# Side-chain recognition at the surface of a DUF1540 protein

The site on the DUF1540 domain-containing protein from Eubacteriales posed a problem of mixed chemistry. Its strands and loops placed nonpolar side chains among charges, hydroxyls and exposed backbone, and a partner covering such a surface must compensate polar groups for the water they lose. Variants of an 81-residue minibinder were compared at this site. All structures and binding outcomes were predicted by computation, and none was measured.

Target sequence: MSKINCSAITCSYNINGNCHSGAIKVDGAKPNNLKDVHCTSFISVHKNLKSDIQSECEHIVCNAIDCIHNKNSECSCYNIFVSGNDAKNFKQTNCCSFISK

Starting binder sequence: GKKVVVEIDRKNKKVRVFLDGRVVEVKYGENKEVVLGNYDVDVYASEKFVFVEARSLSDPDVKLIIYVKGPSPKRVEGEIN

Modelled complex:
């Protein structure tokens, strides 16, 4: 079970800095060595994604197999941080908990 | 919109995802990303949960997440624009 603290208050799943999507996908399969590890589940509050999932995020599916926290495509880190101040799309988010092996 | 159907076969430990007239099958423990029609689709399944995220190739802000926890249901439907 993982908890997500996220600064992307522009995301529809963000409630007071916590993610409420139930689960998210983190994409880091093709990094260019600048920590291009993004939350693809980001959806702008301005796009009016109607209430899909309103539960606190419990699981992180991640294809960044190079991360020390990646266990069978799932994040084993108890508490992760996603940055995304003023993010307008998923590429403006970053998993700050990513640590390359 | 387009209908997304997720069929969960817990006995055989696999998931099938139908979207845009296409299908993908994923075994438990696999994290698969595949294009189904006009959508990029991530599928992950395990004993604990099933996660499907579909993203429109035409509009990156159009997404659908289907998250299923527990032993039920065996079939879940969603709609993506």
């Amino acid at each position: 079970m993982s908890k997500i603290n996220c600064s992307a208050i522009t995301c529809s799943y963000n409630i007071n800095g916590n993610c409420h999507s139930g689960a998210i996908k983190v994409d880091g399969a093709k990094p260019n060595n600048l920590k291009d590890v993004h939350c693809t589940s980001f959806i702008s509050v301005h796009k009016n994604l109607k209430s899909d999932i309103q539960s606190e995020c419990e699981h992180i599916v991640c294809n960044a197999i190079d991360c020390i926290h990646n266990k069978n495509s799932e994040c084993s880190c108890y508490n992760i941080f996603v940055s995304g101040n003023d993010a307008k799309n998923f590429k403006q988010t970053n998993c700050c908990s990513f640590i390359s092996k | 919109g387009k209908k997304v159907v997720v069929e969960i076969d817990r006995k055989n430990k696999k998931v099938r995802v139908f979207l845009d007239g296409r299908v993908v099958e994923v075994k438990y423990g696999e994290n698969k990303e595949v294009v189904l029609g006009n959508y990029d689709v991530d599928v992950y399944a395990s004993e604990k949960f099933v996660f499907v995220e579909a993203r429109s190739l035409s509009d990156p802000d159009v997404k659908l997440i289907i998250y299923v926890k527990g032993p039920s249901p065996k079939r879940v439907e969603g709609e993506i624009n």

Each step mutated the incumbent, the best binder so far, and was judged against it.

## Lys63Val

Lys63Val scored above the starting design and became the incumbent. In binder strand 7, lysine had hydrogen-bonded to the backbone of target Thr40 and Phe42. Valine gave up those bonds but still touched target Ile43, while binder Arg55 took over the bond to Thr40. Keeping the nonpolar contact without partly burying a charge may have helped.

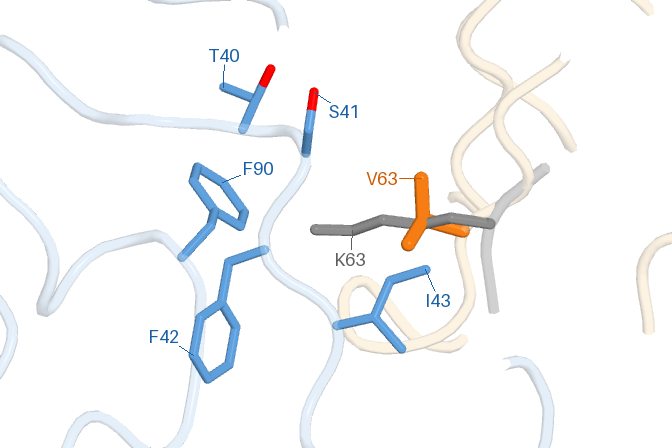
Lys63Val beside target Thr40, Phe42 and Ile43, with the old side chain gray, the new one orange and target residues blue. The close-ups each come from a single predicted structure, whose polar contacts are dashed; the text goes by what most predictions agree on, which may be fewer bonds.

## Pro60Val

Pro60Val left predicted binding about the same and was not kept. The loop proline had made no consistent contact, whereas valine reached target Phe90. Binder Arg55 gained a bond to the backbone of target Phe42, but binder Tyr44 lost its packing against target Glu74, perhaps offsetting the gains.

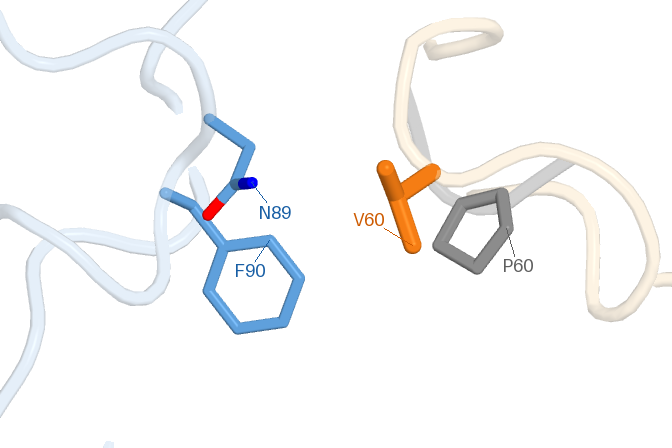
Pro60Val with target Asn89 and Phe90.

## Phe49Asn

Predicted binding was weaker with Phe49Asn. The strand 6 phenylalanine had lain against target His59, Val61 and Glu74, and asparagine retained only His59. A small polar amide probably covered this patch too poorly, even with a new hydrogen bond from binder Tyr67 to target Glu58.

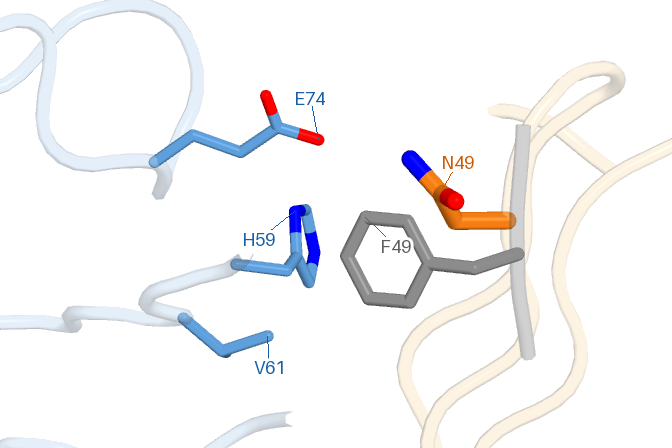
Phe49Asn with target His59, Val61 and Glu74.

## Phe51Glu

Phe51Glu scored about level with the incumbent, which stayed. The strand 6 ring had rested on target Ala23, Ile24, Lys25 and Val61, while glutamate only grazed the surface. Binder Asn31 and Glu53 gained contacts with target Lys25, and binder Phe49 with target Ala23, so neighbors may have compensated.

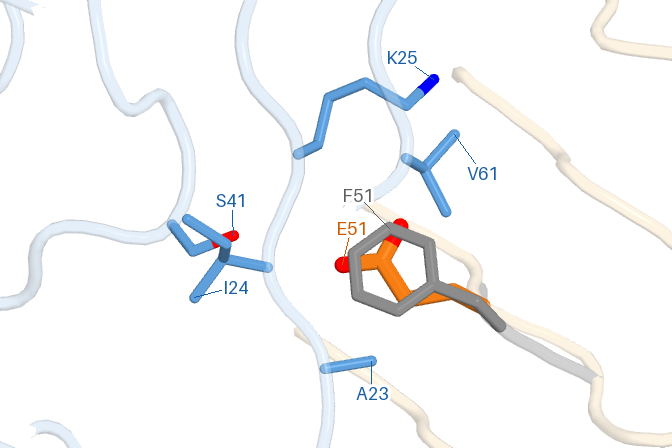
Phe51Glu with target Ala23, Ile24, Lys25 and Val61.

## Asp61Arg/Ile65Met

The double mutation Asp61Arg/Ile65Met scored below the incumbent. The loop aspartate had formed a salt bridge with target Lys47, and the strand 7 isoleucine had touched target Tyr13 and Ser41. Neither replacement could be placed reliably. Repulsion between arginine and Lys47 was plausible, but the cause remained unresolved.

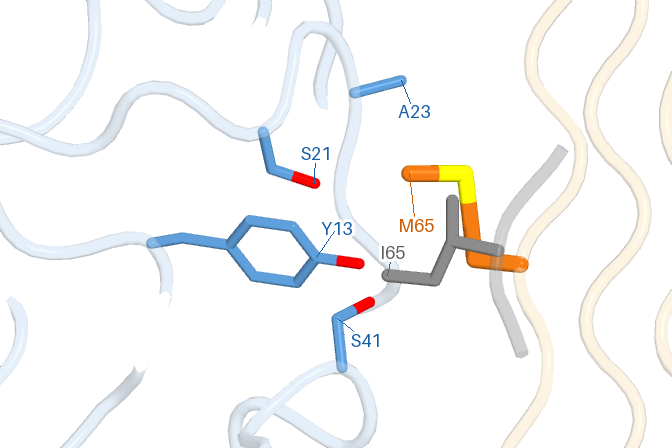
Ile65Met with target Tyr13, Ser21, Ala23 and Ser41.

## Lys48Arg/Pro60Ile

Lys48Arg/Pro60Ile made predicted binding stronger, and both loop mutations were carried forward. Arginine preserved the salt bridge to target Glu74, while isoleucine added packing against target Asn89, Phe90 and Lys91. Binder Arg55 also bonded to the backbone of target Phe42. Isoleucine covered more of the target loop than valine had, but its contribution could not be separated from that of Arg48.

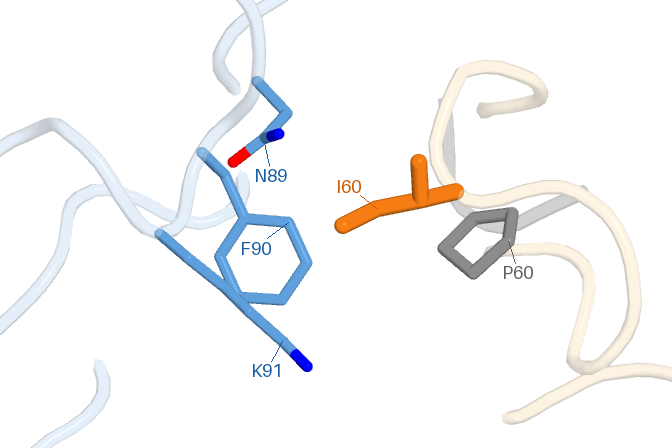
Pro60Ile with target Asn89, Phe90 and Lys91.

## Lys69Gln

Lys69Gln scored below the new incumbent. The strand 7 lysine had lain against target Glu58 in a salt bridge, whereas neutral glutamine merely brushed Glu58 and His59. The missing charge pair was the likely cost.

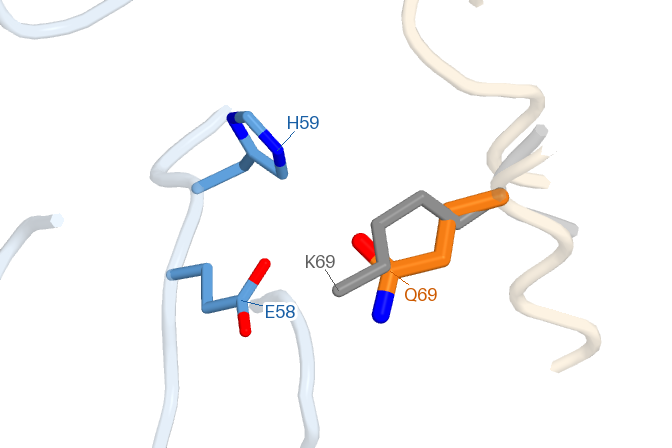
Lys69Gln with target Glu58 and His59.

## Asp42His

With Asp42His, predicted binding weakened. In strand 5, histidine still touched target Lys25, but offered a hydrogen bond in place of the aspartate's salt bridge. Binder Glu53 formed its own bridge to that lysine, apparently an inadequate substitute.

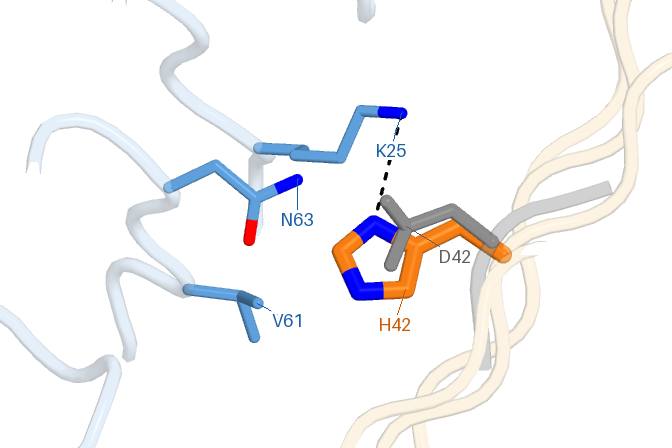
Asp42His with target Lys25, Val61 and Asn63.

## Phe49Trp

Phe49Trp scored far below the incumbent. Tryptophan kept the contacts with target His59, Val61 and Glu74 and even added a hydrogen bond to His59. Elsewhere, binder Asn31 left target Ser73, and binder Tyr44 and Arg55 lost hydrogen bonds to target Glu74 and Thr40, respectively. The larger ring may have fitted at the expense of the surrounding interface.

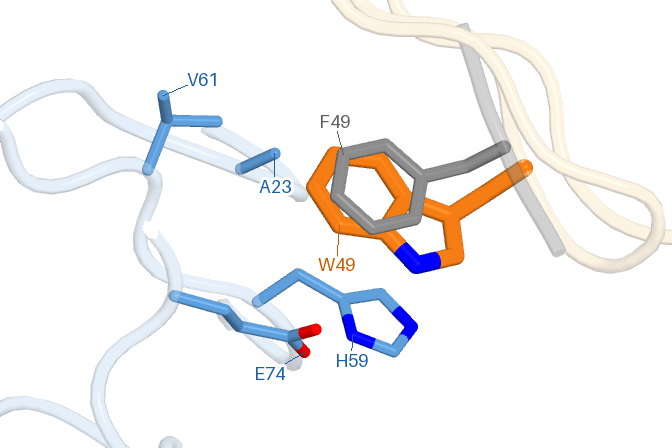
Phe49Trp with target Ala23, His59, Val61 and Glu74.

## Arg55Val/Asp61Asn

Weaker predicted binding followed Arg55Val/Asp61Asn. From strand 6, arginine had bonded to the backbone of target Thr40 and Phe42 and leaned on Phe90; valine scarcely reached Thr40. Asparagine stayed against target Lys47 without the salt bridge. Either loss could have been responsible.

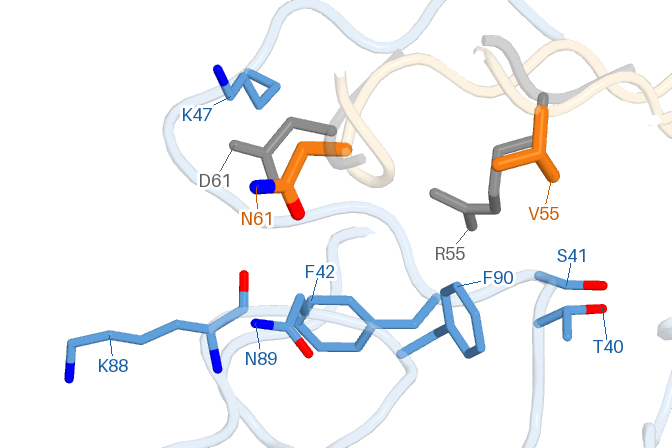
Arg55Val/Asp61Asn with target Thr40, Phe42, Lys47 and Phe90.

## Tyr67Leu

Tyr67Leu scored below the incumbent. The strand 7 tyrosine had spanned target Gly22, Ala23 and His59. Leucine covered Gly22 and Ala23 but missed His59, suggesting that nonpolar character was insufficient without the ring's reach.

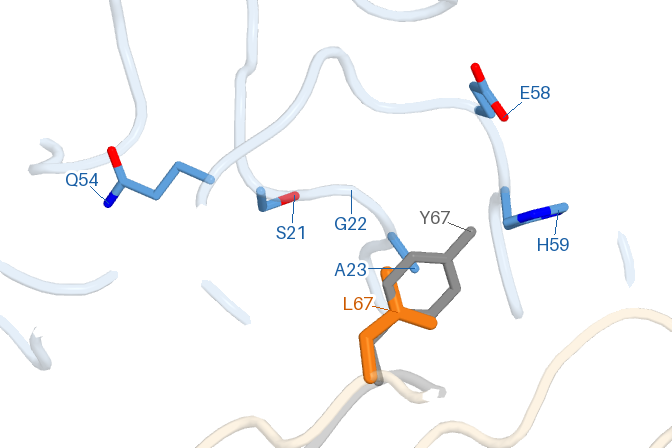
Tyr67Leu with target Gly22, Ala23 and His59.

## Tyr67Ser

Predicted binding was far weaker with Tyr67Ser. Serine lost target His59 and only skimmed Ser21, Gly22 and Ala23. Binder Asp42 also stopped packing against target Lys25, and binder Glu53 lost its bond to the backbone of target Ser41. Removing the bulk that leucine had retained probably explained the larger penalty.

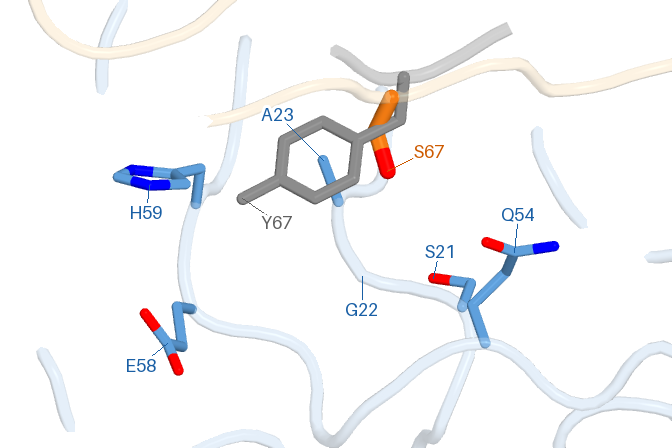
Tyr67Ser with target Ser21, Gly22, Ala23 and His59.

## Arg55Thr/Ile65Ala

Arg55Thr/Ile65Ala scored far below the incumbent. Threonine kept none of the arginine's hold on target Thr40, Phe42 and Phe90. Alanine lost the packing against target Tyr13 and Ser41, and its backbone bonded instead to that of target Lys50. The binder shifted on the target, suggesting that the longer side chains had helped to seat it, though their separate roles were unknown.

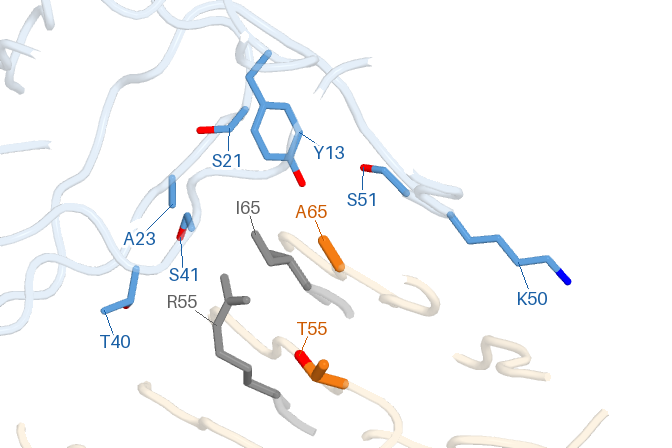
Arg55Thr/Ile65Ala with target Tyr13, Thr40, Ser41 and Lys50.

## Arg48Pro

Arg48Pro weakened predicted binding. The loop's salt bridge to target Glu74 disappeared, and proline made no lasting contact. Binder Asp42 and Arg55 also lost some contact with the target. The missing positive charge probably mattered, and proline may additionally have constrained the loop.

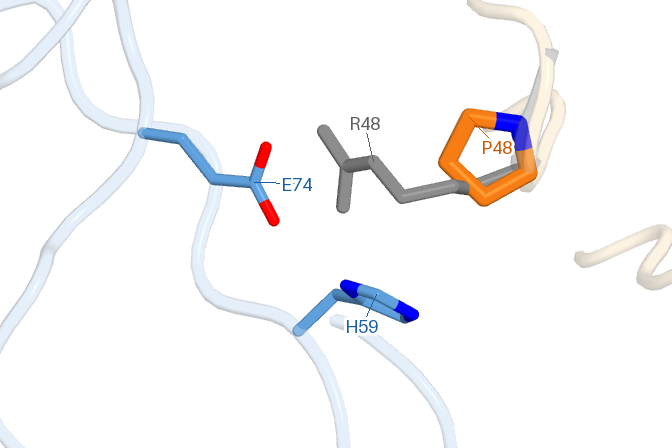
Arg48Pro with target His59 and Glu74.

## Tyr67Arg

The Tyr67Arg variant scored below the incumbent. Arginine hydrogen-bonded to target Tyr13 and Ser21 and lay against Ser21 and Ala23, but abandoned Gly22 and His59. The added polar bonds apparently did not replace the fit of a flat ring.

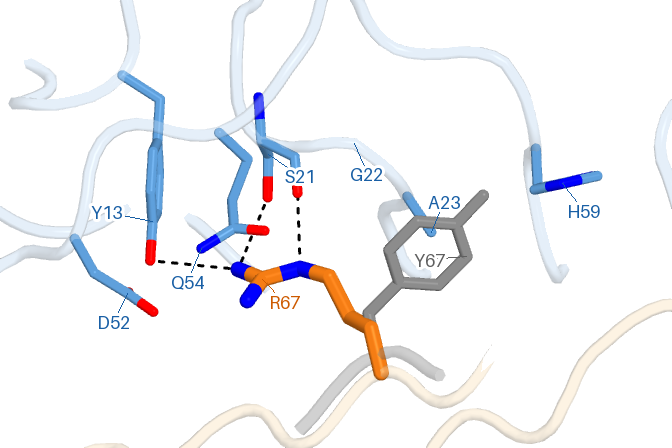
Tyr67Arg with target Tyr13, Ser21, Gly22, Ala23 and His59.

## Glu53Asn

Predicted binding was essentially unchanged by Glu53Asn, so glutamate remained in strand 6. It had hydrogen-bonded to target Thr40 and Ser41, and asparagine still bonded to Ser41 and the Thr40 backbone. Although binder Arg55 lost its bonds to the target backbone, binder Asp61 gained one at target Ser44. Hydrogen bonding seemed to matter more than charge at position 53.

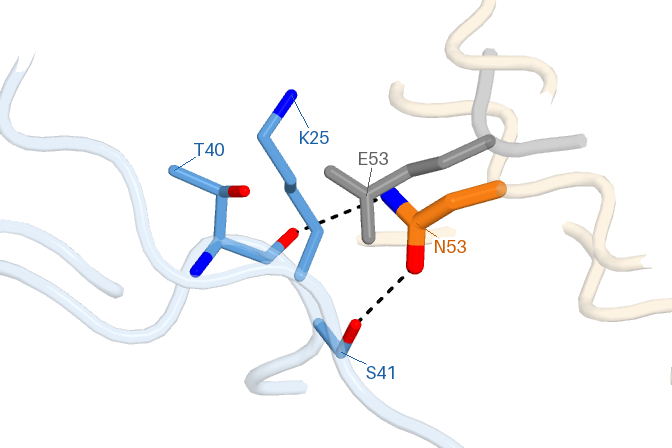
Glu53Asn with target Lys25, Thr40 and Ser41.

## Asn31Leu

Asn31Leu scored above the incumbent and replaced it. The strand 4 asparagine had touched only target Ser73, whereas leucine also reached Val61 and Asn63. Binder Glu33 gained a hydrogen bond to target Asn63, and binder Tyr67 exchanged packing against target His59 for a hydrogen bond. Fuller nonpolar cover around Val61 was a plausible source of the gain.

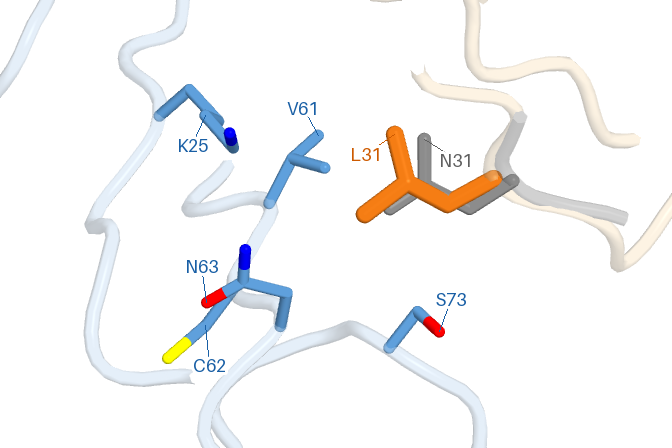
Asn31Leu with target Val61, Asn63 and Ser73.

## Asn31Leu/Lys48Arg/Pro60Ile/Lys63Val

The best design of the series carried these four mutations and scored far above the start, with a confidently modelled interface.

Final binder sequence: GKKVVVEIDRKNKKVRVFLDGRVVEVKYGELKEVVLGNYDVDVYASERFVFVEARSLSDIDVVLIIYVKGPSPKRVEGEIN

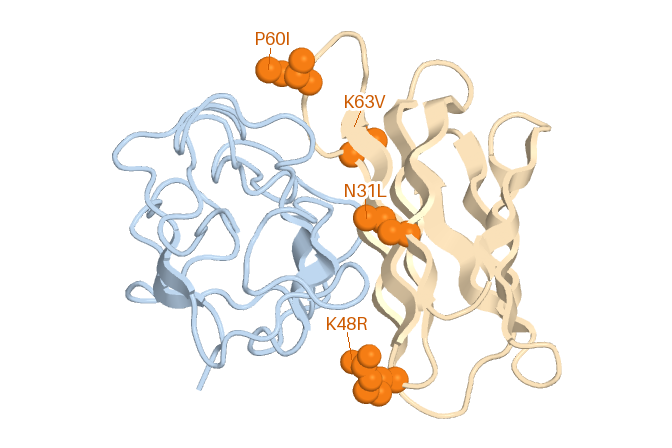
The final complex, with the target pale blue, the binder pale orange and the side chains of Asn31Leu/Lys48Arg/Pro60Ile/Lys63Val as orange spheres.

The predictions favored a binder with well-sized nonpolar side chains over the target's strands: Leu31 and Phe49 around target Val61, and Tyr67 across target Gly22 and Ala23 with reach to His59. They also favored complementary charges, with binder Asp42 facing target Lys25, binder Lys69 facing target Glu58, and a basic residue at position 48 facing target Glu74.

Along the target's loops, the preferred binder had valine rather than lysine at position 63 and a hydrogen-bonding side chain at position 53. Its Arg55, Ile60, Asp61 and Ile65 were supported only by paired mutations, while position 51 tolerated glutamate in place of a ring. The predictions argued against neutralizing the salt bridges, shortening positions 55 and 65 together, moving to a much smaller or a bulkier residue at position 49, and trading the ring at position 67 for a shorter side chain or extra hydrogen bonds.